# A minibinder for a Foetidibacter luteolus response regulator

The target is a response regulator transcription factor from Foetidibacter luteolus.

Target sequence: MKHIVIIEDDAFILDTMSILLESEGYKVTGYSNGSVILDNELEMPDLLIVDRQLPGIDGITLCRKFKSEPLTKNIPVILMSASSDIEQLAQDALADGSLEKPFKADNLFNMLASLLKSS

Starting binder: SEAEEALRKRKEKIYKLFNDAARRKEKTKEAYENKLATSEKERKKLKARIEYFEGILELGQKAIDVLEAQ

The two are predicted to dock like this:
């Protein structure tokens, strides 16, 4: 069972994504802020989904931290945002994918399957 | 059972969050209607927010459907 971590401060989006991904057979752990990454307390997921706009920190910064460290650099990262420029920003931060909110559930599922298949 | 109670609580939570998002959409729609006679630029920004919430609510409805199928 693949383990997905989601960092998203909007409770509706977080619970919605958790329910949908669990129905697809994933184990999901949700956080409402990035402190788990900043404090190095994150249990190692198979994939990280992080919203760009988090209280107190830019999700791009969290992505760069994840990609800079040996234990986490090979874990796929998807960046989310309501902004249409998230695809370019994700590429610049070395994220493995991006999702512009609102997205279709199938697009989320297809991106996850693709990124987890190459592991 | 514990499983039945956990599912009931999860349904209650997602319904509350869904209704909160729906209420936010309706408030934005009212603001949009109040701006119809003012400026096209402001109206376009509010219309984009309405479309955002409609998409998020569509995702939320799928999650509700998943839980109700259990």
């Amino acid at each position: 069972m693949k383990h997905i971590v989601i960092i998203e401060d909007d409770a509706f989006i977080l619970d919605t994504m958790s329910i949908l991904l669990e129905s697809e057979g994933y184990k999901v752990t949700g956080y409402s802020n990035g402190s788990v990454i900043l404090d190095n307390e994150l249990e190692m997921p198979d994939l990280l989904i992080v919203d760009r706009q988090l209280p107190g920190i830019d999700g791009i910064t969290l992505c760069r931290k994840f990609k800079s460290e040996p234990l986490t650099k090979n874990i796929p990262v998807i960046l989310m945002s309501a902004s249409s420029d998230i695809e370019q920003l994700a590429q610049d931060a070395l994220a493995d994918g991006s999702l512009e909110k609102p997205f279709k559930a199938d697009n989320l599922f297809n991106m996850l399957a693709s990124l987890l298949k190459s592991s | 059972s514990e499983a039945e109670e956990a599912l009931r609580k999860r349904k209650e939570k997602i319904y509350k969050l869904f209704n909160d998002a729906a209420r936010r959409k309706e408030k934005t729609k009212e603001a949009y209607e109040n701006k119809l006679a003012t400026s096209e630029k402001e109206r376009k920004k509010l219309k984009a927010r309405i479309e955002y919430f409609e998409g998020i609510l569509e995702l939320g409805q799928k999650a509700i459907d998943v839980l109700e199928a259990q």

All structures and effects on binding described here come from computational prediction, not from laboratory measurement.

## The two helices facing the target

The first variant, I56L+A63Y, underperforms in silico, so the starting binder remains the parent, the best design so far. Binder Ile56 lies against target Phe12, Ile13 and Pro102, and binder Ala63 against target Thr16, Ile19 and Leu20. The variant cannot be placed reliably, perhaps because tyrosine overfills the space around the alanine.

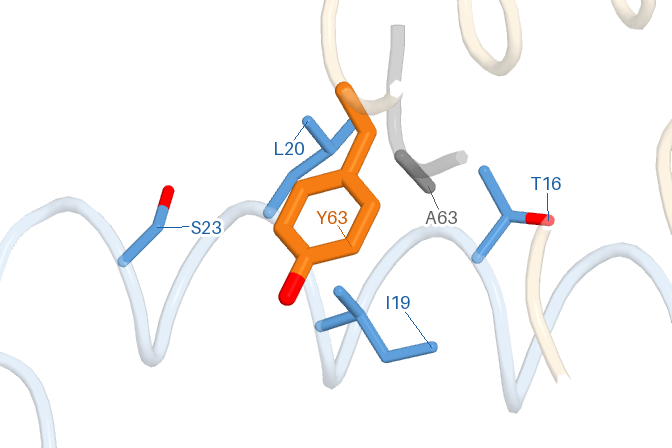
A63Y beside target Thr16, Ile19 and Leu20, with the old side chain gray, the new one orange and target residues blue. Here and below, any dashes link polar atoms that lie close in one sampled model; the discussion ignores those that don't recur across predictions.

L17Y+G60H is predicted to diminish binding. Binder Leu17 meets target Ala11, Phe12 and Asp15, while binder Gly60 grazes target Phe12 and Thr16. Adding rings may crowd this region, although the resulting complex is too uncertain to show it.

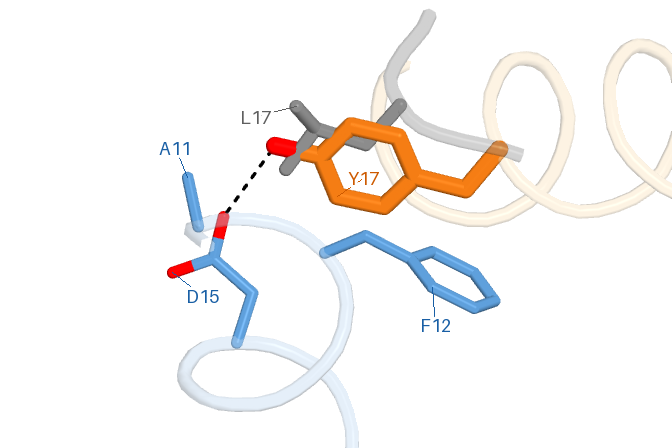
L17Y near target Ala11, Phe12 and Asp15.

E51K+L59T gives a predicted loss, with no dependable binding geometry. Binder Glu51 only brushes target Pro102, whereas binder Leu59 rests on target Phe103 and Ala105. A shorter, more polar threonine plausibly covers that nonpolar patch less well.

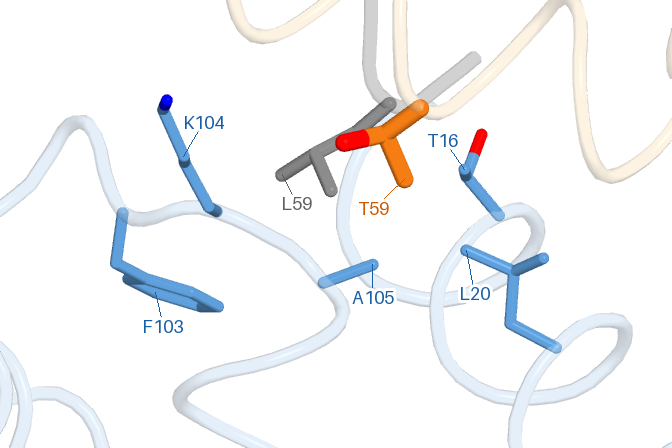
L59T with target Phe103, Lys104 and Ala105.

A21D+A63E underperforms in silico and leaves the binder's placement unresolved. Binder Ala21 touches target Phe12, and binder Ala63 also has largely hydrophobic neighbors. Burying carboxylates at either site probably costs favorable interactions with water.

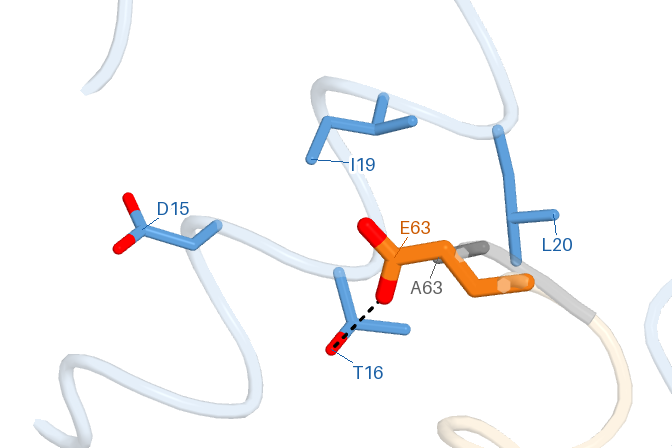
A63E among target Asp15, Thr16, Ile19 and Leu20.

For I14K+Y52F, the result is a predicted loss. Binder Ile14 contacts target Phe12, Asp15 and Ile19, and binder Tyr52 contacts target Ala82, Lys101 and Pro102. No trustworthy complex emerges; lysine may be a poor substitute for isoleucine's compact hydrophobic surface.

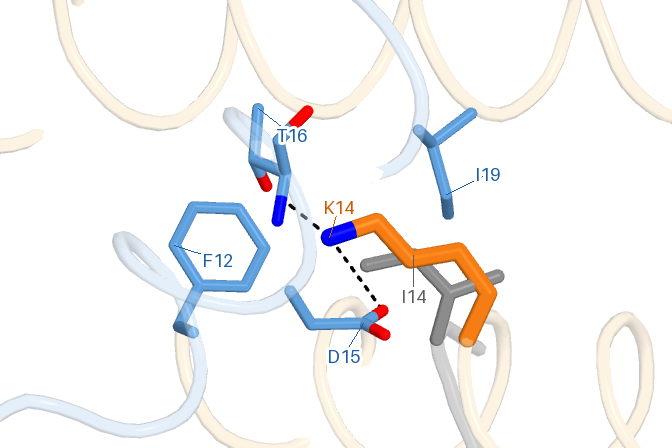
I14K facing target Phe12, Asp15 and Ile19.

## The outer surface and the rim

E30K+E42T is predicted to boost binding and becomes the parent. Neither binder position holds a persistent contact with the target before or after mutation, so the contacts do not explain the gain.

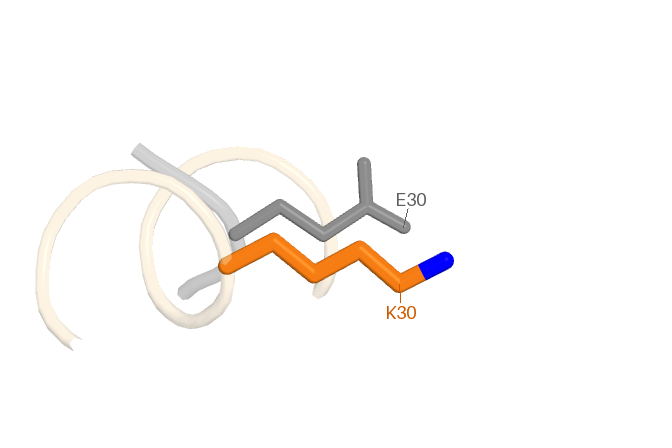
E30K, with no target residue close enough to draw.

Y52F+K62L outperforms in silico, and both mutations are kept. Binder Phe52 lies on target Ala82 and Lys101, as the parent's tyrosine does, suggesting that the hydroxyl is dispensable. Binder Leu62, like the lysine before it, only skims target Leu20 and Ala105. Leucine may suit these nonpolar neighbors better, but neither mutation can take sole credit.

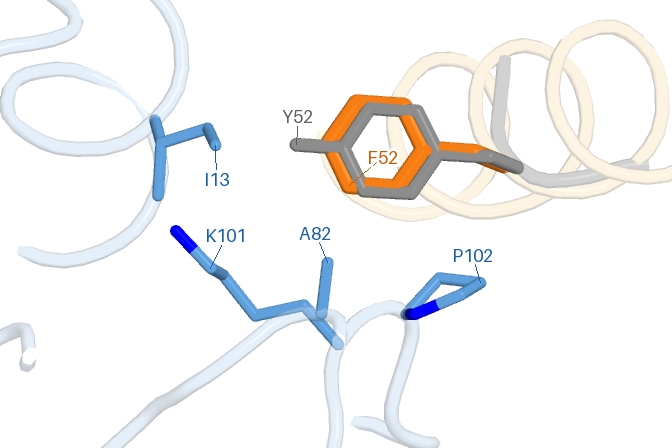
Y52F beside target Ala82, Lys101 and Pro102.

## Around target Phe12 and Asp15

K13R+A21D brings a large predicted loss. In the parent, Lys13 leans on target Asp15 and Ala21 on target Phe12; the variant has no reliable arrangement. Arginine preserves the positive charge, which makes aspartate beside an aromatic ring the likelier difficulty.

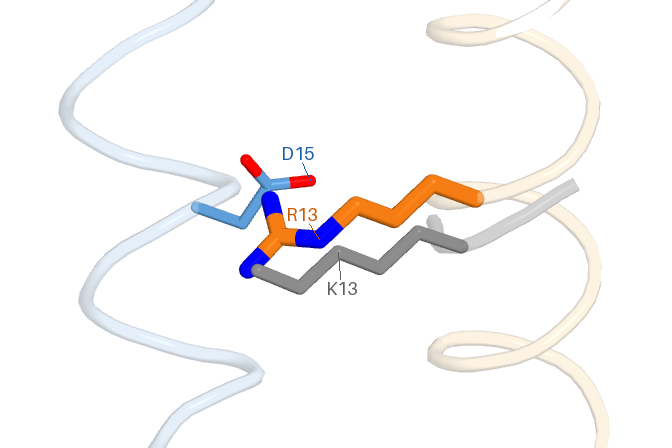
K13R next to target Asp15.

F18W+A21D is predicted to diminish binding sharply. Binder Phe18 and Ala21 both touch target Phe12, but their replacements cannot be located with confidence. Added bulk could interfere, though the recurrence of binder Asp21 points toward its charge.

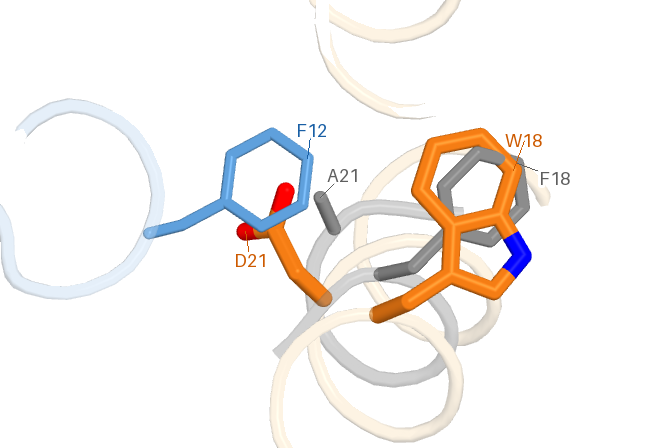
A21D and F18W around target Phe12.

L17I+V66W underperforms badly in silico, yielding no credible complex. Isoleucine moves the branch point of binder Leu17, which fits against target Ala11, Phe12 and Asp15. Tryptophan greatly enlarges binder Val66, which meets target Ile19 and Ser23. Either change of shape could spoil the fit.

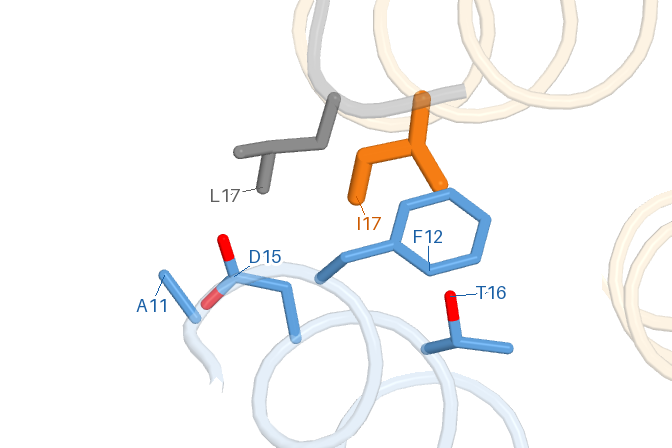
L17I alongside target Ala11, Phe12 and Asp15.

A predicted loss follows I14H+F52Y. Binder His14 retains contact with target Phe12 and Ile19, reaches Thr16 and forms a hydrogen bond to Asp15. Binder Tyr52 adds contact with target Pro102. These additions evidently do not pay, possibly because partly burying a polar histidine costs more than its hydrogen bond returns.

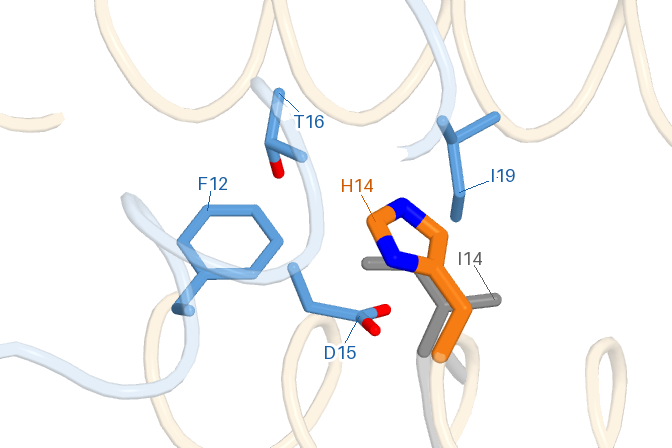
I14H with target Phe12, Asp15, Thr16 and Ile19.

K13R+F18W produces a large predicted gain and becomes the parent. Binder Arg13 keeps the lysine's contact with target Asp15 and adds a salt bridge to it. Binder Trp18 stays on target Phe12, where its broader ring may pack more fully. Their shares cannot be separated, but the result suggests that A21D drove the losses when paired with each.

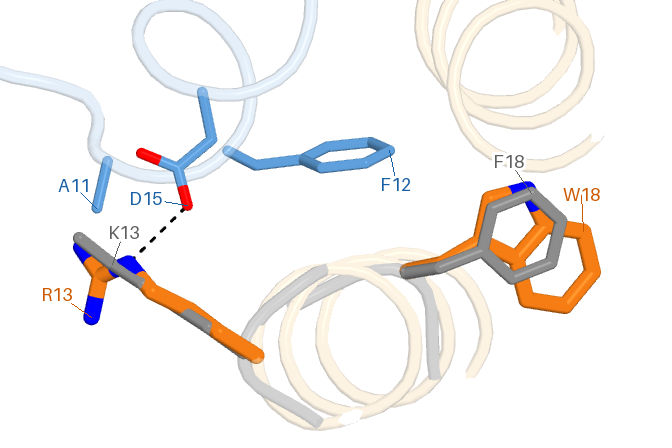
K13R and F18W facing target Ala11, Phe12 and Asp15.

I14L+A21D is predicted to diminish binding greatly, and the binder's position becomes uncertain. Leucine reshapes the side chain that meets target Phe12, Asp15 and Ile19, while aspartate again replaces a methyl group next to target Phe12. Given the other A21D variants, this says little about leucine itself.

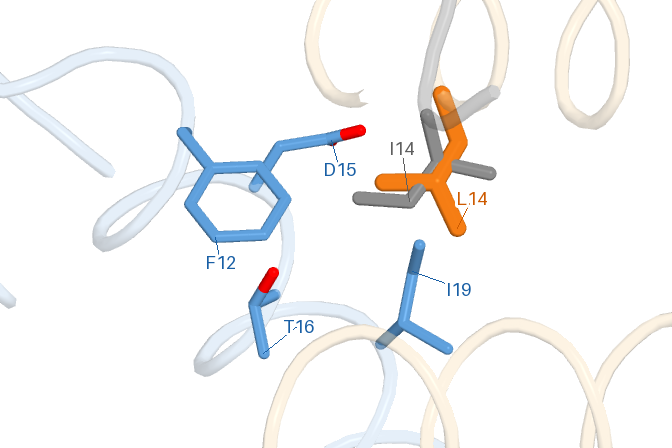
I14L near target Phe12, Asp15 and Ile19.

A21N+F52Y underperforms by a wide margin in silico. Binder Asn21 still touches target Phe12, and binder Tyr52 adds target Pro102 to its neighbors. Even an uncharged polar group may be too large or too hydrophilic at binder position 21, though the tyrosine could contribute.

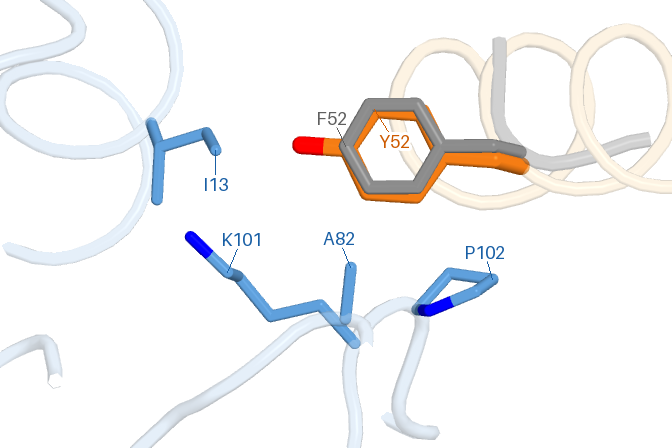
F52Y against target Ala82, Lys101 and Pro102.

## The second helix and the connecting loop

With I56M+L62V comes a large predicted loss. Binder Met56 keeps the isoleucine's contact with target Ile13 but trades target Phe12 for Pro102. Binder Val62 settles onto target Leu20, which leucine only grazes. Losing contact with target Phe12 may outweigh that closer packing.

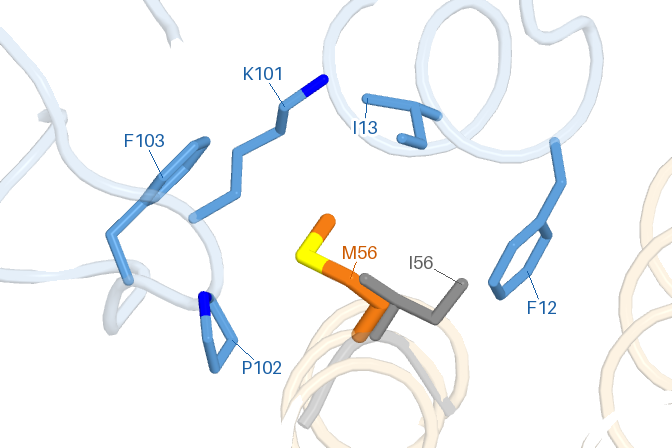
I56M among target Phe12, Ile13 and Pro102.

F52I+A63I is predicted to diminish binding severely, leaving no well-defined complex. It removes the binder ring that covers target Ala82 and Lys101 and adds bulk against target Thr16, Ile19 and Leu20. Aromatic, acidic and aliphatic replacements of binder Ala63 all accompany losses, which suggests a size limit.

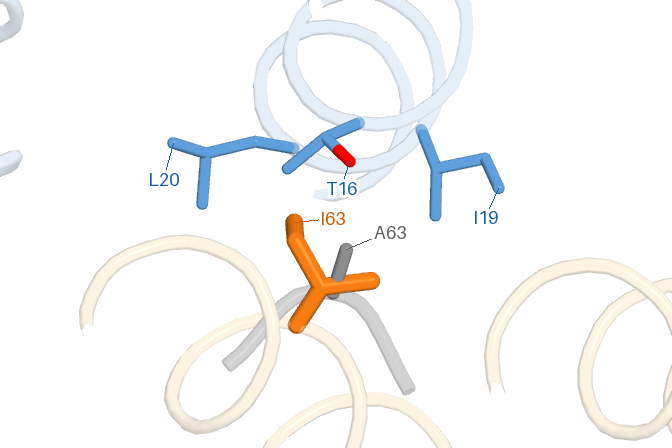
A63I beside target Thr16, Ile19 and Leu20.

K35S+L36G outperforms in silico and is carried forward. These binder positions, at the end of the first helix and in the loop, make no lasting target contact in either form. Glycine might ease the turn, but the contacts offer no explanation.

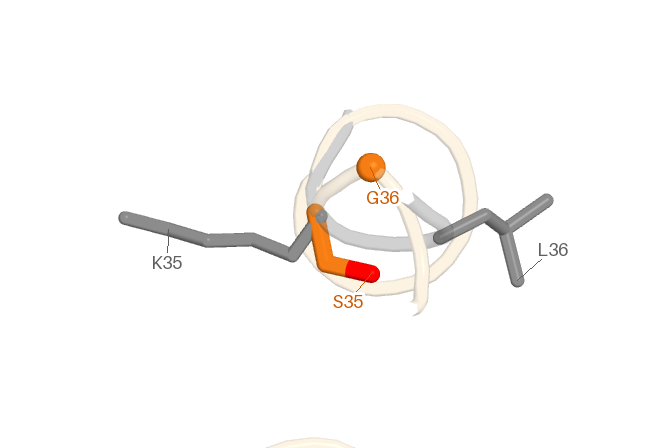
K35S and L36G, with no target residue near enough to show.

## The hydrophobic face across both helices

L17K+L59I gives a predicted loss, so the parent stands. Binder Lys17 stays on target Ala11 and Phe12 and forms a salt bridge to Asp15, while binder Arg13 loses its packing and salt bridge there. Binder Ile59 adds target Thr16 and Leu20 to Phe103 and Ala105, but binder Ile56 loses target Ile13. The new interactions appear to displace existing ones.

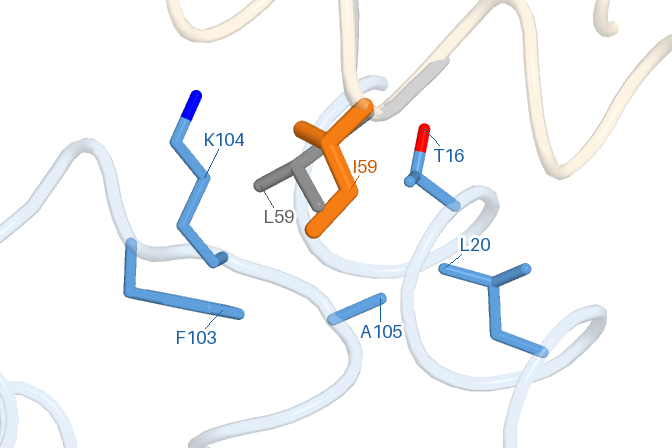
L59I with target Thr16, Leu20, Phe103 and Ala105.

## The whole interface

The best design carries K13R+F18W+E30K+K35S+L36G+E42T+Y52F+K62L. It far outperforms the starting binder in silico, and its interface is confidently predicted.

Final binder: SEAEEALRKRKERIYKLWNDAARRKEKTKKAYENSGATSEKTRKKLKARIEFFEGILELGQLAIDVLEAQ

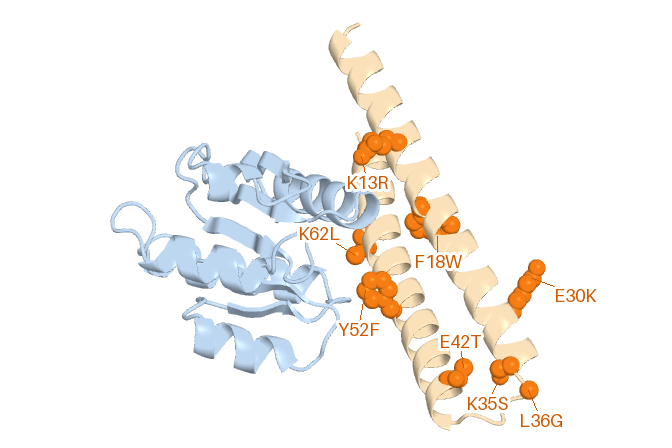
The final complex, with the target pale blue, the binder pale orange and side chains that differ from the start as orange spheres.

The predictions favor a hydrophobic enclosure for target Phe12, built from binder Ile14, Leu17, Trp18, Ala21, Ile56 and Leu57. Binder Phe52 extends this surface over target Ala82 and Lys101, binder Leu59 covers target Phe103 and Ala105, and binder Ala63, Val66 and Leu67 gather around target Ile19. Salt bridges join binder Arg10, Arg13 and Glu58 to target Glu22, Asp15 and Lys104, respectively.

Because the mutations come in pairs, preferences at single positions remain inferences. On the binder, the predictions favor alanine at 21 and 63, arginine at 13 together with tryptophan at 18, phenylalanine at 52, and the original aliphatic shapes at 14, 17, 56 and 59. They disfavor polar groups against target Phe12, extra bulk at the alanine sites, and a second positive charge competing for target Asp15.